# Swapping side chains on a minibinder for a cation-binding protein

Our target was a cation-binding protein from Bacteroidota.

Target sequence: MMSEPIKRHEALQPLSREHHQGLLLAMKVGKGLKKGVALNRIKKYVDWFFSHYLKSHFEAEEKYAFPILDDDHPGVQQALEEHRKIEAFVKSPMHGIQEEQLIEFKQLLEGHIRLEERQLFNEIQEKATAEELQKLEEVLNEADFCLTWSDEFWK

Starting minibinder: MESKSQKELREFIEKNGYDYEEVKYLNIVIPLIDFLIDYKDYIDAGFTKEDLIEFIKEEAYGGEKLVNLFIEFIKQR

Backbone model:
Amino acid sequence: MMSEPIKRHEALQPLSREHHQGLLLAMKVGKGLKKGVALNRIKKYVDWFFSHYLKSHFEAEEKYAFPILDDDHPGVQQALEEHRKIEAFVKSPMHGIQEEQLIEFKQLLEGHIRLEERQLFNEIQEKATAEELQKLEEVLNEADFCLTWSDEFWK
Amino acid sequence: MESKSQKELREFIEKNGYDYEEVKYLNIVIPLIDFLIDYKDYIDAGFTKEDLIEFIKEEAYGGEKLVNLFIEFIKQR
């Protein structure tokens, strides 16, 4: 644990709240794997979550948040690579999915969110100009998490 | 309007010497009040108390005393 809590700039809070939902997705994947749930059921949920939440989340970060840092920032390059890896997993066929692929996806998503929350968002809010922060406040919208998923395999 | 769970958290935090209005929006992973808003829904969804405590311990990134206090609040529920 760190010594002091972080006050996340309000402009980035919508993205941080979506990160919380992403970490809950990772927990649900983990519980499904531990219970021996059919892997296709877990993958279906991952794909659904990506299409309804993560796709637009990645687009908003890439368009509005990451550009506040330099184009060649190593953390931004890592985050972009991780976006592409997550997208590739979602596009991969459901037929023949292996447990190891879901374990790797869970670890990738968790590490990716930690990179953004613990390093990149701190740097972004510190470097951003007042105009850039105002733009973020105007364009970032909190995702509507009222949609439900009927196959609650993690229970 | 303040829910029952929000009131319980506020009273617990203030009993332990914090000004709840100053700390409720501080991020330990997400704002503390957002965790509380969702707490019952986590339990109803089948996450155990231990799952939530483990999640907080793994993902919290600041405020050791406040994090430990919030974990203690969860343990008592």

Every structure and every change in binding described here was computed, and none was measured.

## 1. Ala60Pro + Asn68His

We began with the binder swaps Ala60Pro + Asn68His, which ranked about level with the starting design, our initial baseline. Ala60, in a loop, had only grazed the target's Arg118, whereas the proline made a backbone hydrogen bond to it. Position 68 had no steady contact either way. Backbone hydrogen bonds to the target's Trp154 and Lys155 disappeared, perhaps cancelling the gain. The baseline stayed.

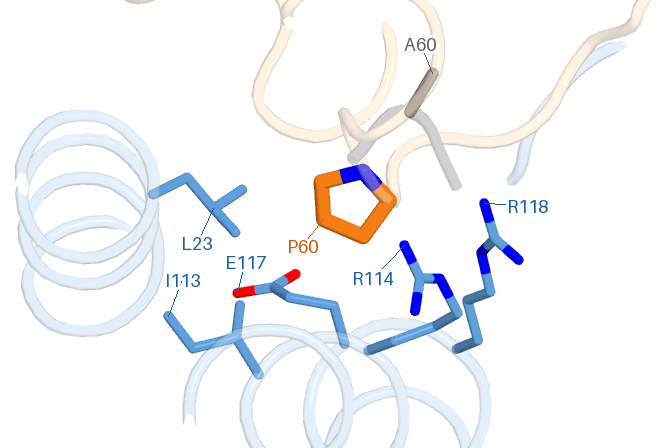
Ala60Pro near the target's Arg114 and Arg118, with the old binder laid onto the new pose, the old side chain gray, the new one orange and target residues blue. In every panel, a dashed line is a polar contact in that particular model; the text goes by what most predictions agree on, which may be fewer bonds.

## 2. Val29His + Phe55Trp

Val29His + Phe55Trp left predicted affinity essentially unchanged, and neither swap was kept. His29 rested against the target's Leu23, which valine had hardly reached. Trp55 held the target's Leu23 and Met27 but gave up phenylalanine's contact with His20. A larger ring apparently fitted there, with no net benefit in this pairing.

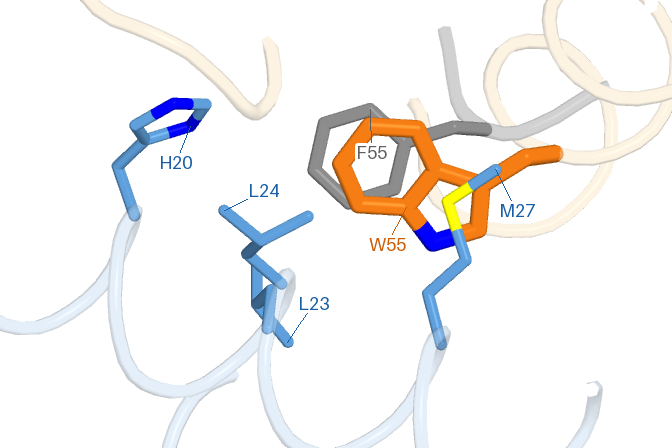
Phe55Trp beside the target's His20, Leu23, Leu24 and Met27.

## 3. Tyr42Trp + Gly62Leu

The mutant Tyr42Trp + Gly62Leu ranked worse than the baseline. Tyr42 had lain against the target's His20 and Leu24, hydrogen-bonding to the histidine, while Gly62 had brushed the target's N-terminal stretch. The mutant could not be placed reliably, so extra bulk at 42 and lost loop flexibility at 62 remained only guesses.

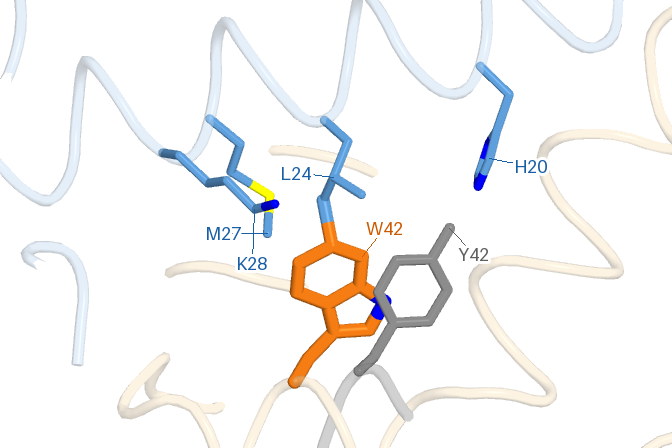
Tyr42Trp with the target's His20, Leu24, Met27 and Lys28.

## 4. Asp51Arg + Glu58Asn

Predicted affinity was lower with Asp51Arg + Glu58Asn. From the binder's fourth helix, Asp51 had formed a salt bridge with the target's Lys31, and Glu58 a backbone hydrogen bond with its Arg118. No dependable complex emerged, but facing a lysine with another positive charge plausibly turned attraction into repulsion.

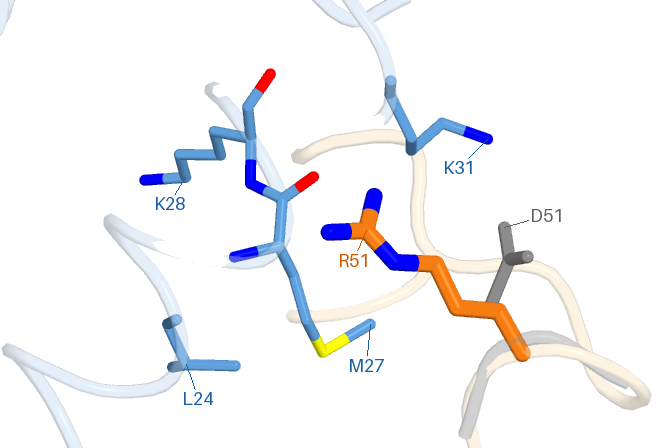
Asp51Arg, laid onto the earlier design's pose, near the target's Lys28 and Lys31.

## 5. Phe47Met + Gly62Asp

Phe47Met + Gly62Asp was inferior by the score. The binder's Phe47 had reached from a loop onto the target's Met27, Lys28 and Lys31. Lysines offer long hydrocarbon stems, which a flat ring may cover better than methionine does. The mutant's placement was uncertain, however, and losing Gly62 could also have mattered.

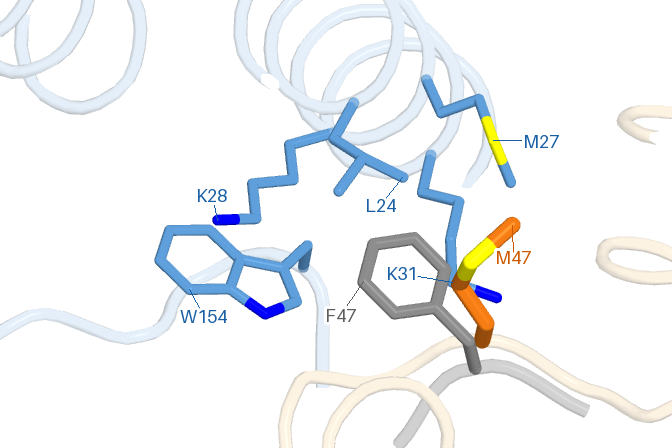
Phe47Met, overlaid on the earlier design's pose, among the target's Met27, Lys28, Lys31 and Trp154.

## 6. Phe55Met + Val67Ile

Next came Phe55Met + Val67Ile, which ranked better and became the baseline. Where phenylalanine had touched the target's His20, Leu23 and Met27, methionine touched Leu23, Leu24 and Met27, a wholly nonpolar patch that may suit a flexible, greasy chain. The binder's Val29 also settled against the target's His19, His20 and Leu23, although some contacts elsewhere lapsed. Position 67 made no steady contact, so Met55 was the likelier contributor, though it was not tested alone.

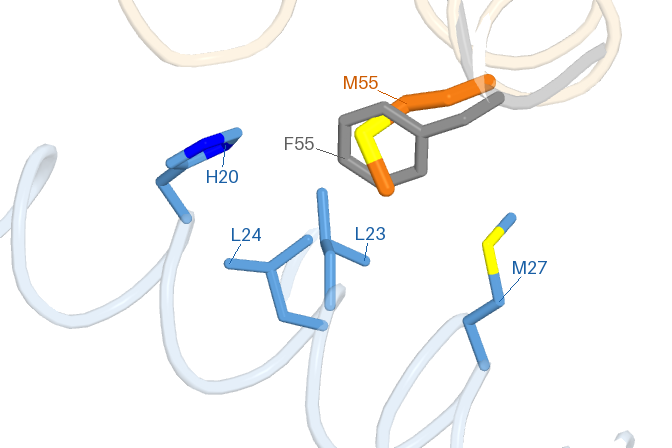
Phe55Met against the target's His20, Leu23, Leu24 and Met27.

## 7. Ala45Tyr + Glu59Asp

With Ala45Tyr + Glu59Asp, predicted affinity was far lower. Glu59 had leaned on the target's Leu23 and formed salt bridges with Arg114 and Arg118, and Ala45 had made a backbone hydrogen bond to the target's Trp154. Aspartate's shorter reach or tyrosine's bulk might have been responsible, but there was no trustworthy structure to consult.

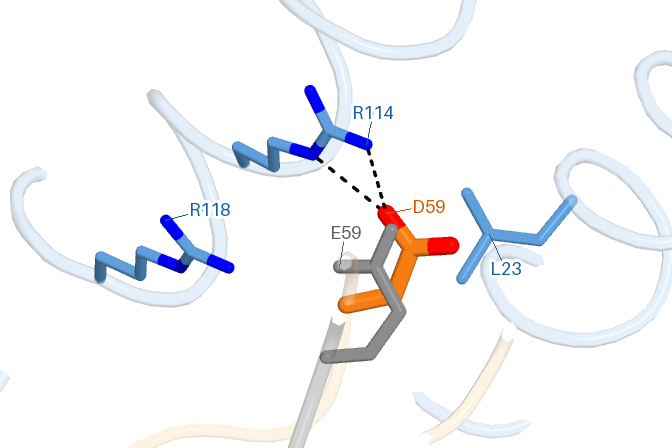
Glu59Asp near the target's Leu23, Arg114 and Arg118.

## 8. Asp51Glu + Glu58Asp

Asp51Glu + Glu58Asp ranked worse, although both charges were preserved. In the baseline, Asp51 had paired with the target's Lys31, and Glu58 with its Arg114. Salt bridges depend on distance as well as charge, so a changed length could have upset either. The mutant's own contacts were too uncertain to read.

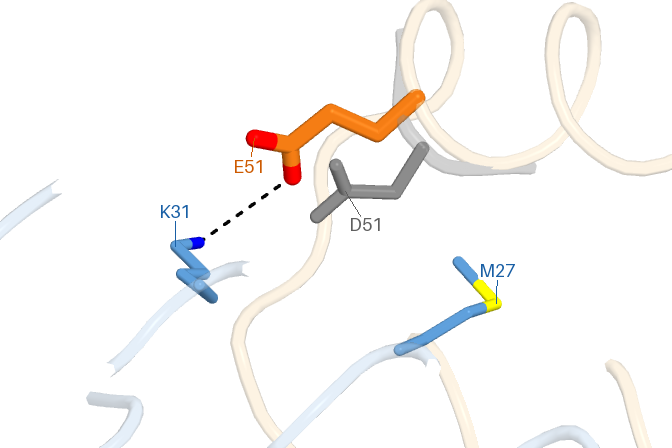
Asp51Glu beside the target's Met27 and Lys31.

## 9. Tyr42Thr + Gly63Asn

Tyr42Thr + Gly63Asn proved far superior by the score, and both swaps were carried forward. Threonine gave up tyrosine's contacts with the target's His20 and Leu24, while Asn63 reached the target's Pro5, where glycine had held nothing steadily.

How could surrendering a hydrogen bond go with such a gain? The binder shifted as a whole. Its Val29 left the target's helix, while its Tyr25 paired backbones with the target's Arg8 and met Gln13. That new seating probably mattered more than any single contact, though neither swap could claim it alone.

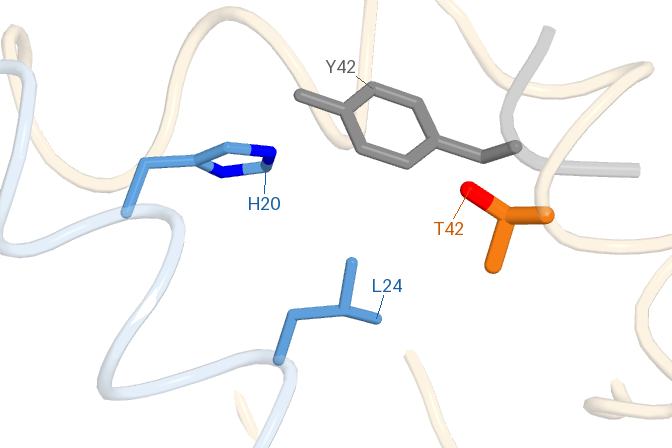
Tyr42Thr with the target's His20 and Leu24.

## 10. Asn27Asp + Ile28Asp

Against this new baseline, Asn27Asp + Ile28Asp ranked worse. Asp27 retained asparagine's hydrogen bonds to the target's Ile6 and Asn122 but no longer lay against Arg8. Asp28 scarcely reached the target's Pro5, which isoleucine had covered. Proline's nonpolar ring offers a carboxylate little, so the loop probably suffered from thinner packing.

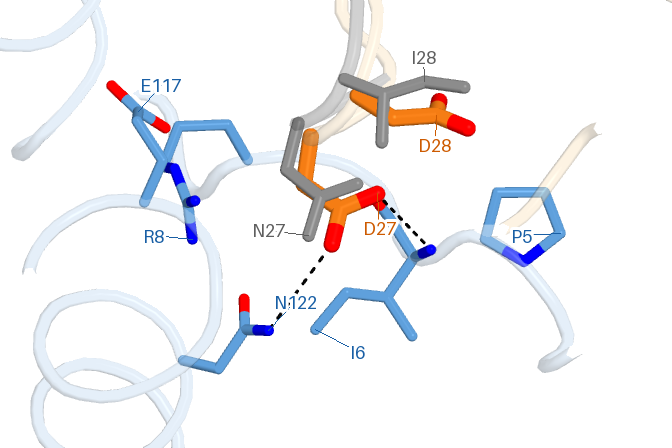
Asn27Asp + Ile28Asp near the target's Pro5, Ile6, Arg8 and Asn122.

## 11. Leu26Ile + Phe35Asn

The pair Leu26Ile + Phe35Asn gave much lower predicted affinity. From the binder's third helix, Phe35 had spanned the target's His20, Leu23, Leu24 and Met27, and the small, polar asparagine kept only His20. Ile26 merely skimmed the target's Pro5 and Ile6, where leucine had nestled. Losing hydrophobic contact at both sites seemed to outweigh the hydrogen bonds gained elsewhere.

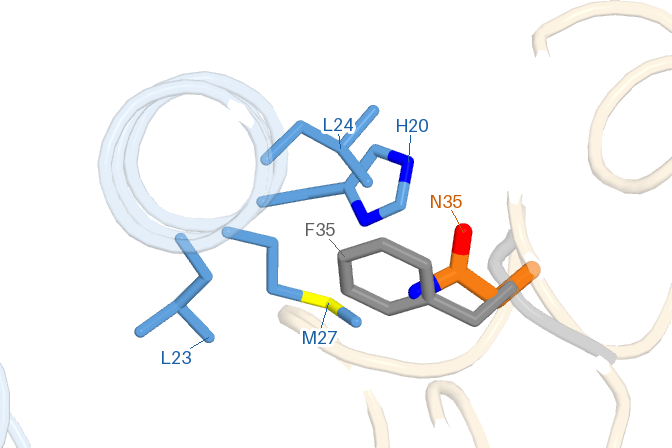
Phe35Asn facing the target's His20, Leu23, Leu24 and Met27.

## 12. Ile30Lys + Tyr61Leu

Ile30Lys + Tyr61Leu ranked far worse. Ile30 had sat among the target's Arg8, Gln13, Ser16 and Arg17, and Tyr61 against its Met2 and Arg118. The mutant found no convincing position. Lysine between arginines would invite repulsion, and leucine lacks a ring to lay against an arginine, so either swap could have hurt.

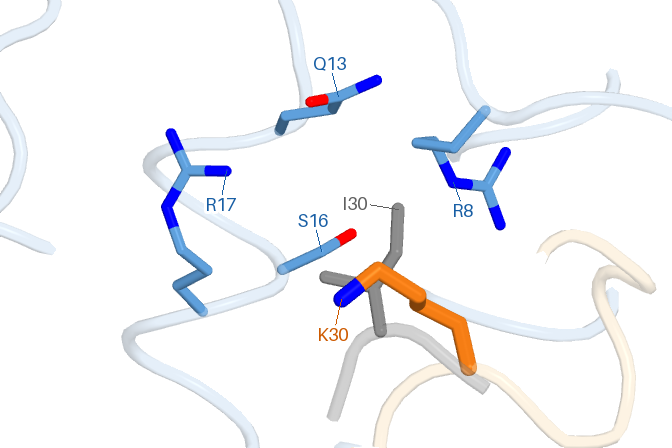
Ile30Lys among the target's Arg8, Gln13, Ser16 and Arg17.

## 13. Asp51Glu + Glu59Asn

Predicted affinity was higher for Asp51Glu + Glu59Asn, which became the baseline. The longer Glu51 kept the salt bridge to the target's Lys31 and added one to Lys34. Asn59 exchanged a salt bridge with the target's Arg114 for a hydrogen bond and lost the backbone bond to Arg118, but it also removed a negative charge from beside the target's Glu110.

We met Asp51Glu in mutant 8, with the opposite outcome. Its partner swap, or the binder's changed seating, may have made the difference.

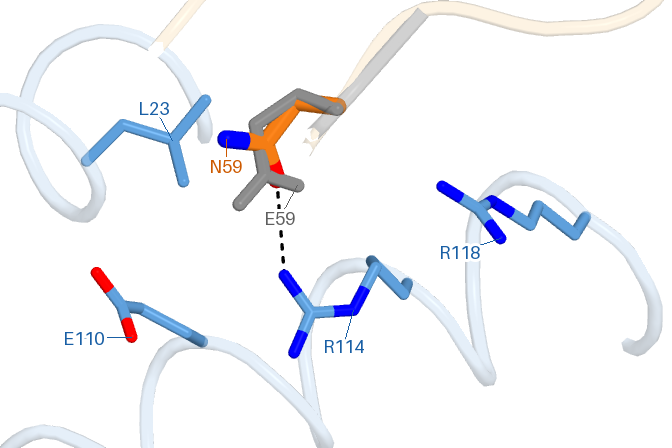
Glu59Asn with the target's Leu23, Glu110, Arg114 and Arg118.

## 14. Ala45Leu + Phe47Arg

By the score, Ala45Leu + Phe47Arg was greatly inferior. Ala45 had been only marginally involved, but Phe47 had fitted among the target's Met27, Lys28, Lys31 and Trp154. With no reliable complex, the natural suspect was arginine, which replaced an aromatic ring with a positive charge beside those lysines. Crowding by leucine remained possible too.

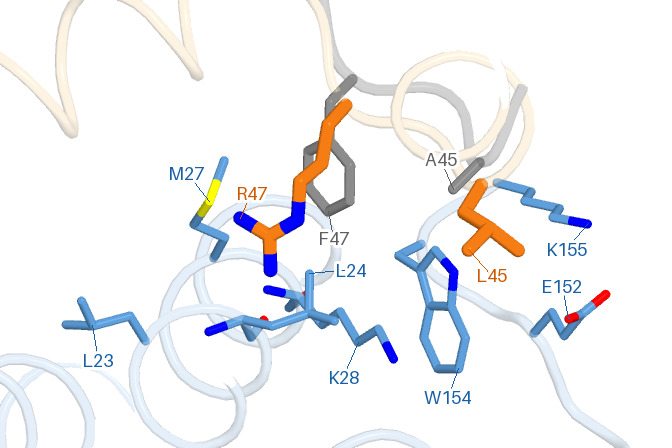
Ala45Leu + Phe47Arg, laid onto the earlier design's pose, near the target's Met27, Lys28, Trp154 and Lys155.

## 15. Glu51Asp + Met55Tyr

Glu51Asp + Met55Tyr ranked much worse. The shortened acid still paired with the target's Lys31 but lost Lys34. Tyr55 kept methionine's contact with the target's Met27 and added packing and a hydrogen bond at Leu23, while the binder's Asn59 lost Leu23 and its Glu58 lost the target's Arg118. Since tryptophan had been tolerated at 55 earlier, bulk alone was a doubtful explanation, and the contacts did not fully account for so large a drop.

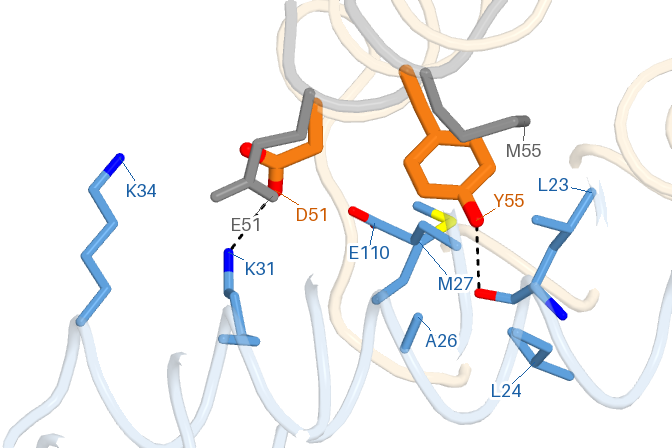
Glu51Asp + Met55Tyr beside the target's Leu23, Met27, Lys31 and Lys34.

## 16. Glu51Arg + Asn63Gln

For Glu51Arg + Asn63Gln, predicted affinity was far lower. Glu51 had bridged the target's Lys31 and Lys34, and Asn63 had touched its Pro5. The new arrangement could not be modelled with confidence. As in mutant 4, arginine facing lysine suggested repulsion, although glutamine's share was unknown.

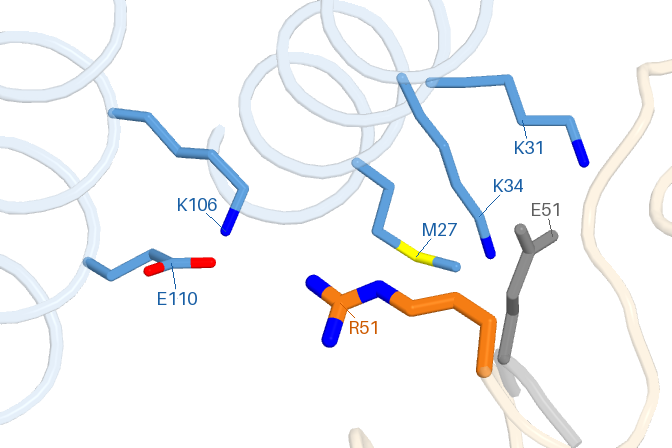
Glu51Arg, overlaid on the earlier design's pose, near the target's Met27, Lys31 and Lys34.

## The resulting design and what the predictions favored

The best design was mutant 13, carrying Tyr42Thr + Asp51Glu + Phe55Met + Glu59Asn + Gly63Asn + Val67Ile. It ranked far better than the start, and its interface was predicted with confidence.

Final sequence: MESKSQKELREFIEKNGYDYEEVKYLNIVIPLIDFLIDYKDTIDAGFTKEELIEMIKENAYGNEKLINLFIEFIKQR

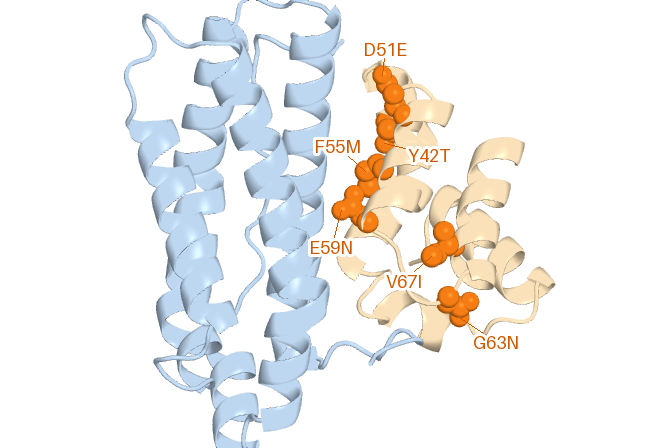
The whole final complex, with the target pale blue, the binder pale orange and side chains that differ from the start as orange spheres.

So what did this target want? Because swaps came in pairs, the answer at each position was an inference. First, the predictions favored nonpolar cover for the target helix bearing Leu23, Leu24 and Met27, supplied by the binder's aromatic Phe35 and Phe47 and its flexible Met55.

Second, they favored a close fit along the target's N-terminal stretch. The binder's Tyr25 and Asn27 provided backbone pairing, with hydrophobic Leu26, Ile28 and Ile30 alongside. That seating arrived with a small threonine at binder position 42 and asparagine at 63.

Third, charge had to match its surroundings. A long acid at binder position 51 reached the target's Lys31 and Lys34, while a neutral amide at 59 appeared to suit the mixed charges of the target's Glu110 and Arg114.

The binder changes to avoid, by these predictions, were positive charges at 30, 47 or 51, acids at 27 and 28, and a small polar residue at 35. More tentatively, they also argued against shortening Glu58 or replacing Gly62.